# Side-chain swaps in a minibinder for a cyclic nucleotide-binding domain-containing protein

The target was a cyclic nucleotide-binding domain-containing protein.

Target sequence: MNIKIRNGIQVEANGGLIVEQAWLQYASGPLVRDGNIINVGEKIKIHLIIQGWKGMNDVISIGASERITTDEGQCLLEATDMFADYATLSLQAVQKISLSAVIDNIDRLVDYFKVDFRIWSKMYREQEITGYYQFHI

Starting binder sequence: MTDREQAEAFARRLAEELRRERGDDADIEARVLRRVVVREADGSLTVEETLLITLVDRRDGRPVASIRYSLSVEVD

Predicted structure:
Amino acid sequence: MNIKIRNGIQVEANGGLIVEQAWLQYASGPLVRDGNIINVGEKIKIHLIIQGWKGMNDVISIGASERITTDEGQCLLEATDMFADYATLSLQAVQKISLSAVIDNIDRLVDYFKVDFRIWSKMYREQEITGYYQFHI
Amino acid sequence: MTDREQAEAFARRLAEELRRERGDDADIEARVLRRVVVREADGSLTVEETLLITLVDRRDGRPVASIRYSLSVEVD
């Protein structure tokens, strides 16, 4: 058990990447408690502290995808590359990456939501992070 | 199935469930809006994608529910 990976977050890092820490936090500041029961309409973030990105002249080009599905497997929203139109970032900027999700005003019987995510280097193809987390409302 | 098609299928399911709860009202319409916003300042970048689904009663045009899903990524 890795106590730096919290909230039941599942993560796999390839190509020399290491996810040093991962946790869920409300955008308003409080940590999400274990069990991941979330208030409807509040924005939560997964924070990832990442080591081992390869860069060129201190820059990197990355992609990021996220997908929210219900416990029945229904896809509510998917973003396939949130950096599709953005060329490069500083290597330092990608050492901490935050992804967020909001589900607002749903009153259906959904046991949990799953957020799948992937972050990858467009320059060094072996370097990618994949993972997911789940939450209840 | 595309993300839009999946969102529309979900909205149709919600409308059908609302019809069942209300007994016989088949006049619920789903309206879907998708938007992407990029914010860049001082070396940081946020990209946000939002899907808004509004369920509307066609008889009077009133919204009976609205559902918002947002995904974003932030680097600094």

All structures, and the effect of every swap, were inferred from computer predictions rather than measured.

## 1. Positions 13, 21, 68 and 74

The first variant changed the binder's first helix, R to K at position 13 and E to P at 21, and its third strand, R to E at 68 and E to R at 74. The starting design had no reliable placement on the target, so the old residues had no assignable contacts.

Predicted affinity fell, and the starting design was kept. The variant could not be placed either, leaving the drop unexplained.

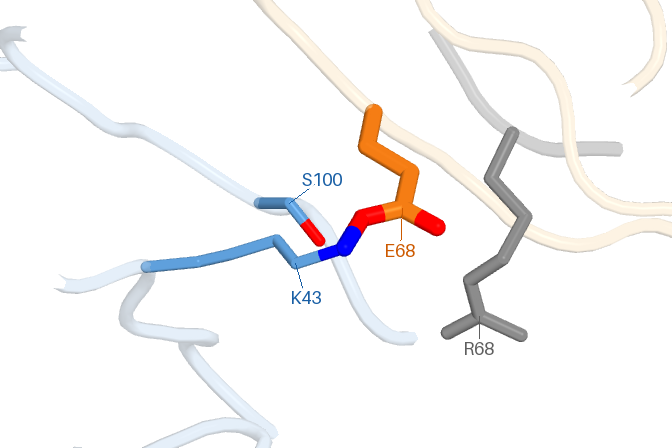
R to E at position 68, with the old binder overlaid on the new pose: old side chain gray, new one orange, and target residues K43 and S100 blue. Only one of the repeated predictions is pictured each time, with dashes for its possible hydrogen bonds; the discussion ignores those that don't recur across predictions.

## 2. Positions 67, 69, 71 and 72

Four swaps fell in the third strand, again at residues without defined contacts: I to L at position 67, Y to R at 69, L to A at 71 and S to P at 72.

They lowered predicted affinity and were dropped. No clear binding mode emerged, though proline generally suits strands poorly.

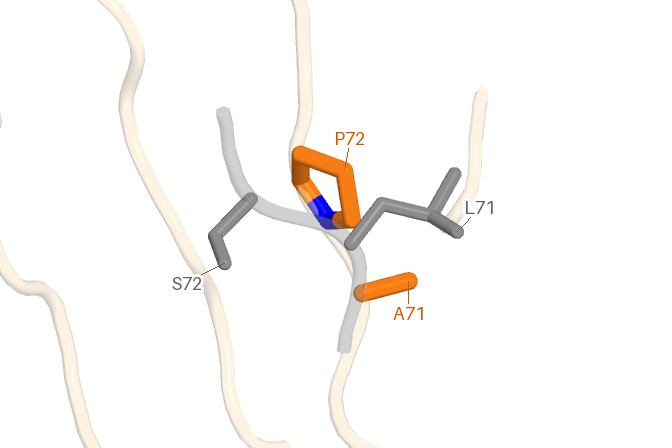
L to A at position 71 and S to P at 72, with the old binder overlaid on the new pose and no target residue near enough to draw.

## 3. Positions 10 and 66

This variant paired F to I at position 10, in the first helix, with S to Q at 66, in the third strand. Neither old residue had a known partner.

Predicted affinity rose, making this the best design so far. The binder now had a defined pose, with I10 against target C75 and L76, and a backbone hydrogen bond from Q66 to target N105. The smaller isoleucine may have fitted that hydrophobic patch better, but neither swap was tested alone.

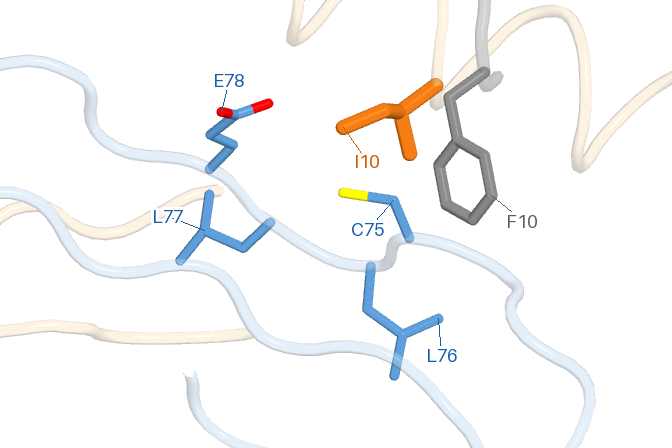
F to I at position 10 beside target C75, L76, L77 and E78, with the old binder overlaid on the new pose.

## 4. Positions 22, 49, 66 and 69

The swaps were R to Y at position 22, E to L at 49, Q to L at 66 and Y to F at 69. Helix residue R22 had no consistent partner, and E49, in the second strand, grazed target A79. Binder Q66 bonded to target N105, while Y69 lay against target L76, L77 and I103.

Predicted affinity held level, and the swaps were not kept. Binder L49 reached target L77, F69 retained target L76 and I103, and Y22 remained unengaged. L66 preserved the bond to target N105, presumably because it came from the backbone.

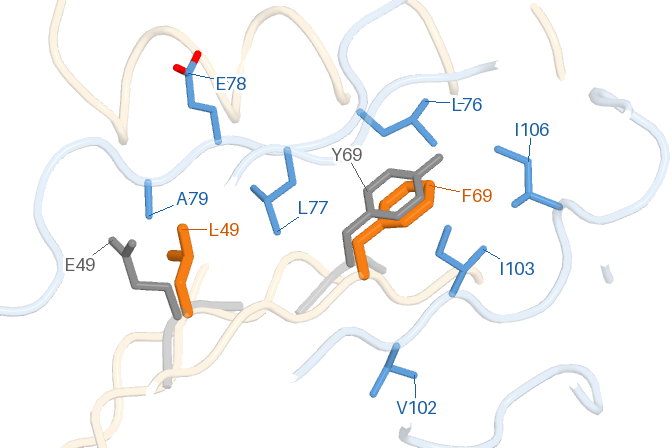
Y to F at position 69 and E to L at 49, with target residues including L76, L77, A79 and I103.

## 5. Positions 73 and 75

Near the third strand's end, V to Y at position 73 accompanied V to P at 75. V73 had nestled against target M82, F83 and L99, and V75 against target L89 and I97.

Predicted affinity fell steeply, and the variant, which lost its defined pose, was discarded. Tyrosine may have been too bulky, or proline may have distorted the strand.

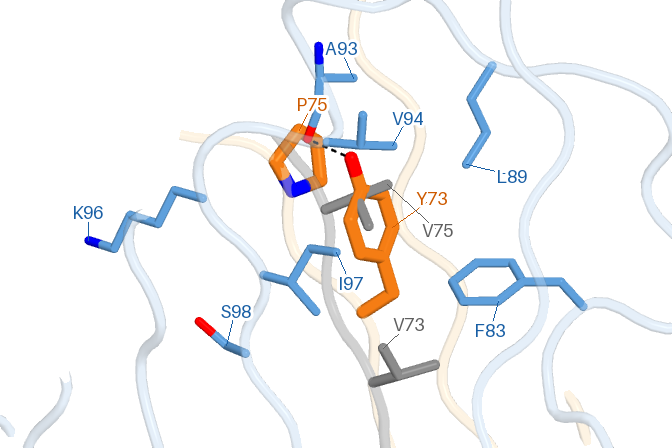
V to Y at position 73 and V to P at 75, with target residues including F83, L89 and I97.

## 6. Position 73

A single swap, V to D at position 73, replaced the valine touching target M82, F83 and L99.

The result was a large loss of predicted affinity, so valine stayed. No dependable pose remained, probably because burying a charge among hydrophobic side chains strips away its water without offering a partner.

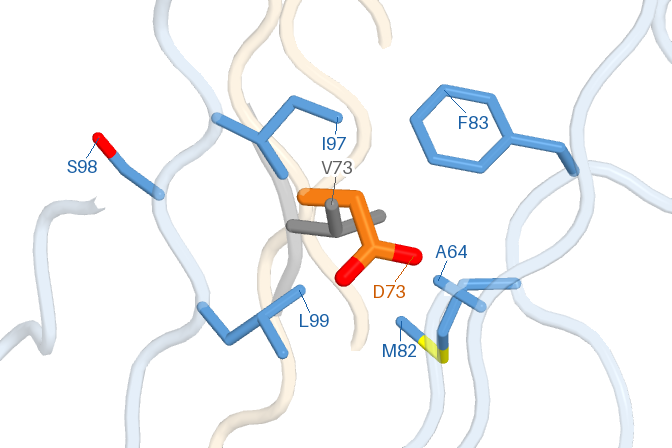
V to D at position 73, with target residues including A64, M82, F83 and L99.

## 7. Positions 17, 66, 69 and 71

Next came E to A at position 17, Q to D at 66, Y to Q at 69 and L to P at 71. Helix residue E17 had formed a salt bridge with target R108, and Q66 a backbone bond with target N105. Y69 had covered target L76, L77 and I103, and L71 target E66, I68 and L77.

Predicted affinity dropped sharply, and all four were abandoned. The pose became uncertain, plausibly through lost packing, a lost charge pair or proline in the strand.

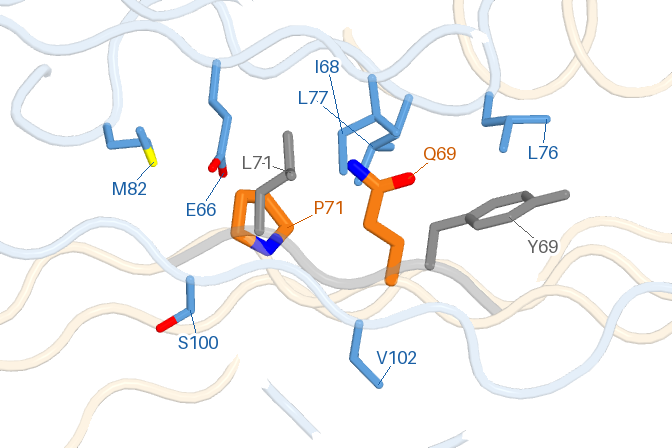
L to P at position 71 and Y to Q at 69, with target residues including E66, I68, L76 and L77.

## 8. Position 76

The binder's last residue was swapped, D to L at position 76. This loop aspartate had shared a backbone hydrogen bond with target A93.

Predicted affinity barely moved, and aspartate was retained. Leucine made the same bond, suggesting that the side chain mattered little. Elsewhere, binder Q6 met target C75, binder E49 settled against target A79, and binder R13 approached the similarly charged target R108.

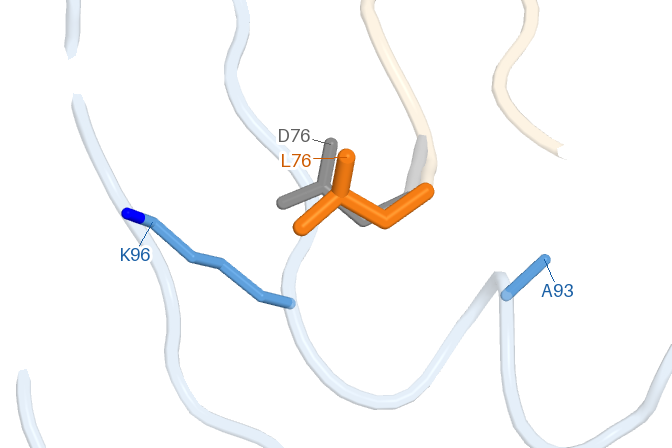
D to L at position 76, with target A93 and K96.

## 9. Positions 68, 70, 71 and 74

The third strand received R to Y at position 68, S to F at 70, L to I at 71 and E to K at 74. R68, S70 and E74 had paired backbones with target D104, V102 and S98, respectively. R68 and E74 also formed salt bridges with target D104 and K45, while L71 touched target E66, I68 and L77.

A steep fall in predicted affinity ruled the variant out. It had no settled pose, perhaps because both salt bridges were removed and lysine would repel target K45.

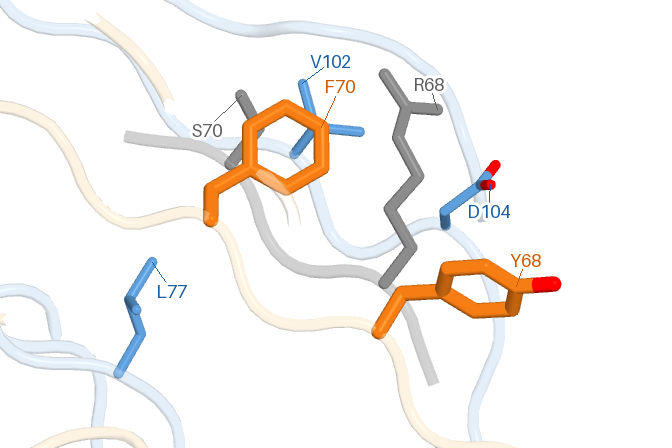
R to Y at position 68 and S to F at 70, overlaid on the earlier pose, with target L77, V102 and D104.

## 10. Positions 48 and 65

E to R at position 48, in the second strand, came with A to P at 65, in the third. E48 had formed a salt bridge with target K43, whereas A65 had no regular contact.

Predicted affinity declined, and neither swap was kept. The binder's placement became unclear, and either the charge reversal or the proline could have been responsible.

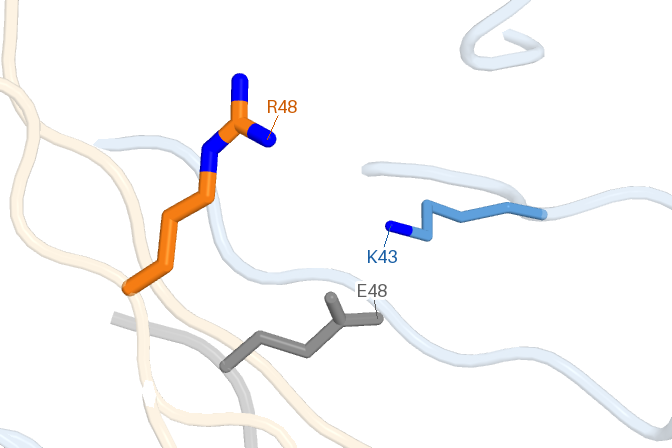
E to R at position 48, with target K43.

## 11. Positions 21, 71, 72 and 74

This variant combined E to L at position 21, L to M at 71, S to D at 72 and E to T at 74. E21 and E74 had paired with the charges of target R108 and K45. L71 had touched target E66, I68 and L77, and S72 had hydrogen-bonded to target E66 and S100.

The combination reduced predicted affinity and was set aside. No reliable pose survived, possibly because two salt bridges were lost and aspartate arrived near the acidic target E66.

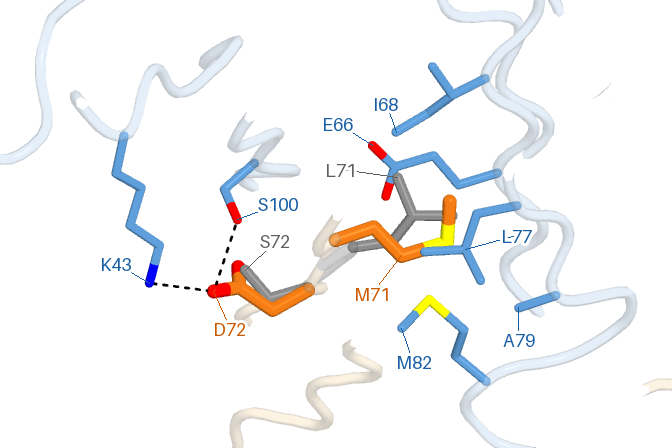
L to M at position 71 and S to D at 72, with target residues including E66, I68, L77 and S100.

## 12. Position 45

In the second strand, L to F at position 45 replaced a leucine resting on target F83.

Predicted affinity was essentially unchanged, so leucine stayed. Phenylalanine reached target Y86 and L89 as well as F83, a reminder that wider contact need not improve a prediction.

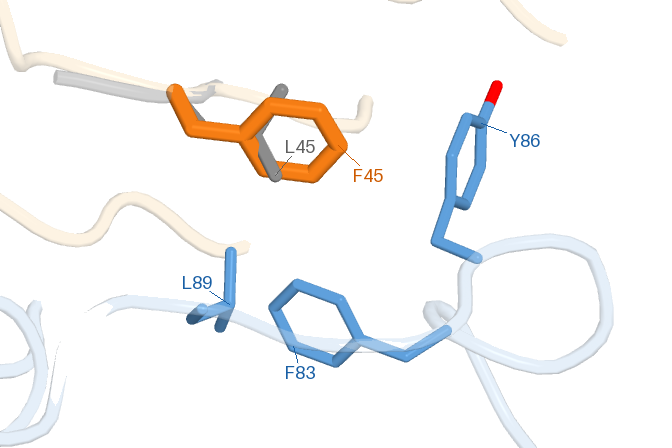
L to F at position 45, with target F83, Y86 and L89.

## 13. Positions 71 and 72

L to I at position 71 was paired with S to P at 72. The leucine had contacted target E66, I68 and L77, and the serine had bonded to target E66 and S100.

Predicted affinity plunged, and the pair was rejected. The pose was no longer clear. Proline lacks a backbone amide hydrogen, so it likely disrupted strand pairing with target S100, although isoleucine may have contributed.

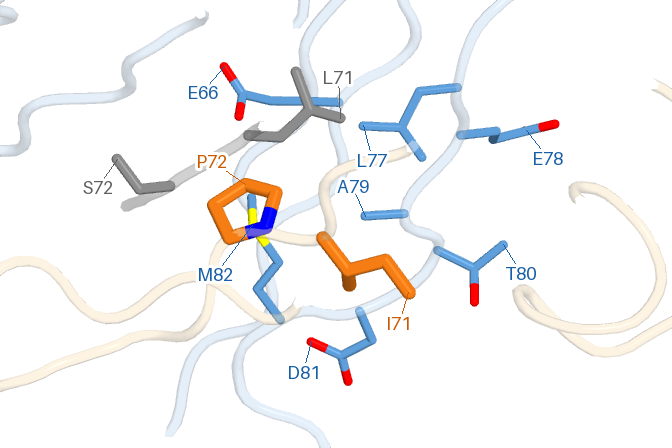
L to I at position 71 and S to P at 72, overlaid on the earlier pose, with target residues including E66, L77 and M82.

## 14. Positions 45 and 75

The swaps were L to M at position 45 and V to P at 75. L45 had leaned on target F83, and V75 on target L89 and I97.

Predicted affinity was far lower, and neither was carried forward. As in variant 5, the pose became unreliable. The shared proline was the likelier cause, though it was never tested alone.

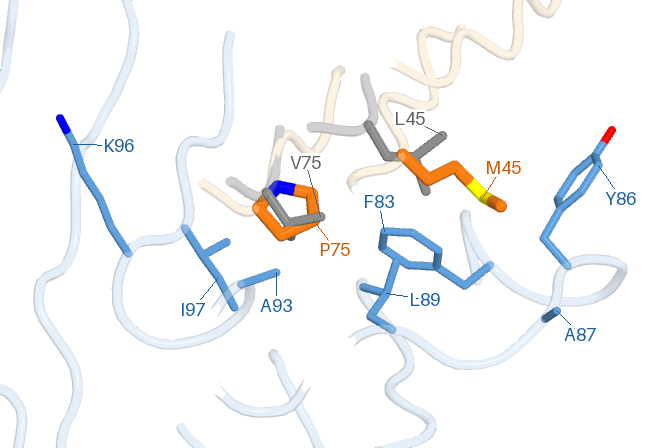
V to P at position 75 and L to M at 45, with target residues including F83, L89 and I97.

## 15. Positions 13 and 47

R to Y at position 13 joined V to W at 47. Helix residue R13 had touched target Q74, and V47, in the second strand, target M82 and F83.

Predicted affinity went down, and the best design so far stood. Tryptophan may have crowded the valine's site, but there was no trustworthy pose to confirm it.

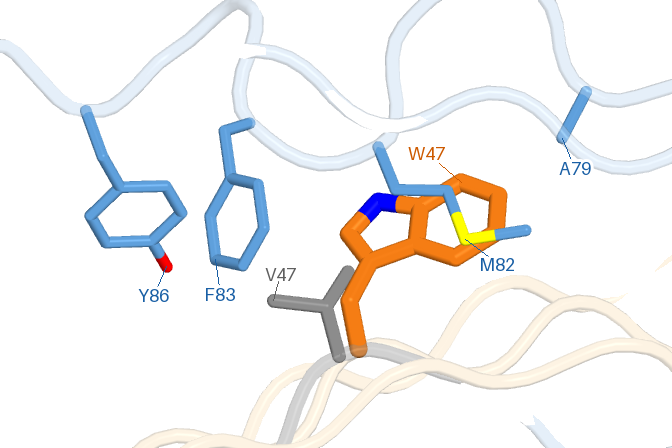
V to W at position 47, with target A79, M82, F83 and Y86.

## 16. Position 14

In the first helix, L to E at position 14 replaced a leucine that only brushed target Q74.

Predicted affinity rose sharply, and this became the best design so far. E14 formed a salt bridge with target R108 and a hydrogen bond with target N105. Binder Y69 also gained packing and a hydrogen bond with that asparagine. Glutamate apparently gave this polar target loop a partner that leucine could not provide.

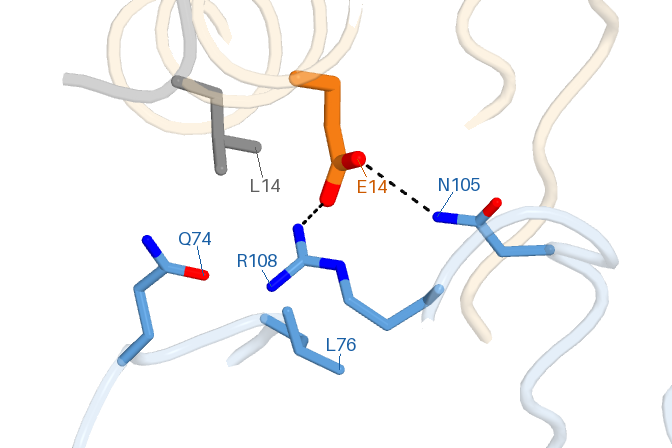
L to E at position 14, with target Q74, L76, N105 and R108.

## 17. Positions 49, 51, 68 and 71

This variant carried E to Q at position 49, L to F at 51, R to Y at 68 and L to E at 71. In the second strand, E49 had skimmed target L77, E78 and A79, and L51 had rested on target L77. R68 had paired with target D104, and L71 had contacted target E66, I68, L77, E78 and A101.

Predicted affinity fell heavily, and the set was dropped. The binder lost its clear placement, perhaps through the missing salt bridge or altered packing around target L77.

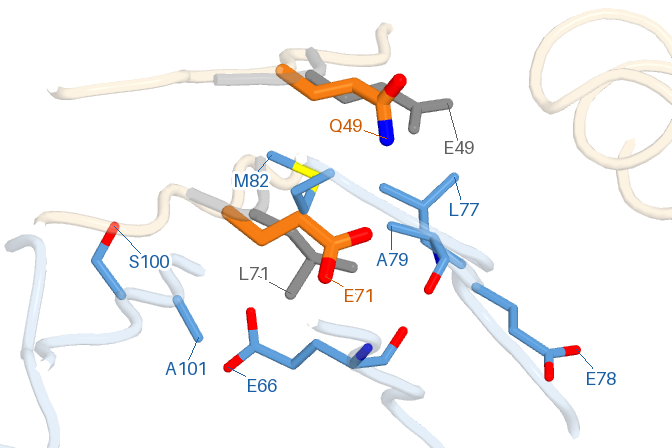
L to E at position 71 and E to Q at 49, with target residues including E66, L77, E78 and A79.

## 18. Position 71

L to E at position 71 was then made alone, replacing the leucine among target E66, I68, L77, E78 and A101.

This swap caused a large fall in predicted affinity and was not kept. No firm pose remained. With the rest of the binder unchanged, trading hydrophobic packing for a charge near two target glutamates was probably too costly.

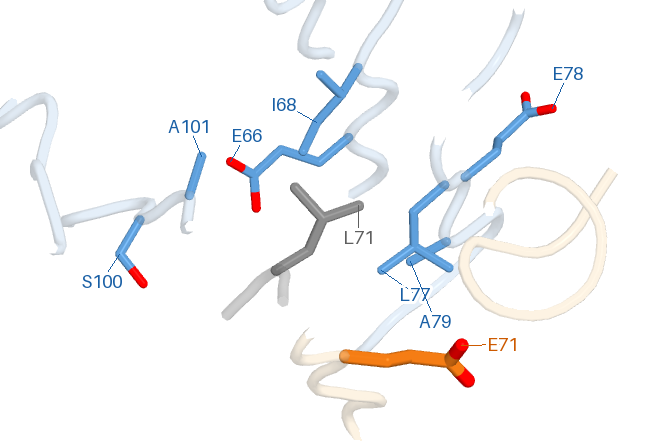
L to E at position 71, overlaid on the earlier pose, with target residues including E66, I68, L77 and E78.

## 19. Positions 18, 69, 71 and 76

The swaps were L to A at position 18, Y to F at 69, L to E at 71 and D to N at 76. Helix residue L18 had no lasting contact, while Y69 touched target L76, L77, I103 and N105. L71 sat among target E66, I68, L77, E78 and A101, and D76 bonded to the backbone of target A93.

Predicted affinity rose, and all four swaps were kept. E71 hydrogen-bonded to the backbone of target A79 and lay against target E66, L77 and E78, despite the like charge of the first. F69 contacted target L76, L77, I103 and I106, A18 grazed target D107, and N76 kept the backbone bond.

Elsewhere, binder E17 and E21 settled against target R108, and binder R22 gained a salt bridge with target D107. Hydrogen bonds from binder positions 14 and 69 to target N105 were lost, as was one from binder S72 to target E66. A small shift of the helix may have helped offset the glutamate that was so costly alone, but no single swap could be credited.

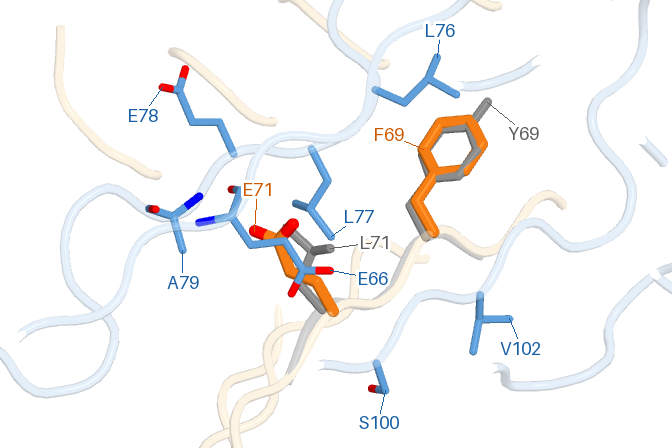
L to E at position 71 and Y to F at 69, with target residues including E66, L76, L77 and A79.

## What the target wants from a binder

Variant 19 was the best overall, with predicted affinity far above the start. It carried I10 and Q66 from variant 3, E14 from variant 16, and its own A18, F69, E71 and N76.

Final binder sequence: MTDREQAEAIARREAEEARRERGDDADIEARVLRRVVVREADGSLTVEETLLITLVDRRDGRPVAQIRFSESVEVN

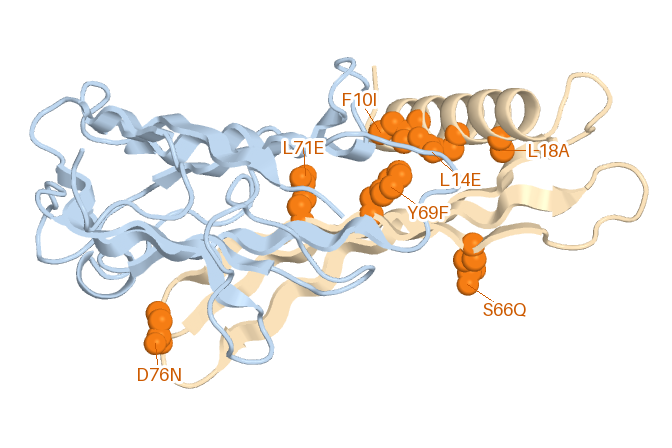
The whole final complex, with the target pale blue, the binder pale orange and side chains that differ from the start as orange spheres.

The predictions favored a binder strand that paired its backbone with the target's, through binder R68, S70, S72 and E74 opposite target D104, V102, S100 and S98. Alongside, they favored an aromatic residue at binder position 69 against target L76, L77 and I103, and compact hydrophobic residues at 73 and 75 near target F83. Binder I10, L45, V47 and L51 extended this nonpolar surface.

Complementary charges surrounded it. The clearest single gain in predicted affinity came from glutamate at binder position 14, facing target R108. Binder R22, E48, R68 and E74 paired with target D107, K43, D104 and K45, respectively.

The predictions argued against aspartate at binder position 73 and, on the weaker evidence of combined swaps, against proline in the third strand, bulky aromatics at 47 or 73, and reversed charges at the salt bridges. Glutamate at 71 was favored only with its companions in variant 19, so its value depended on the surrounding sequence.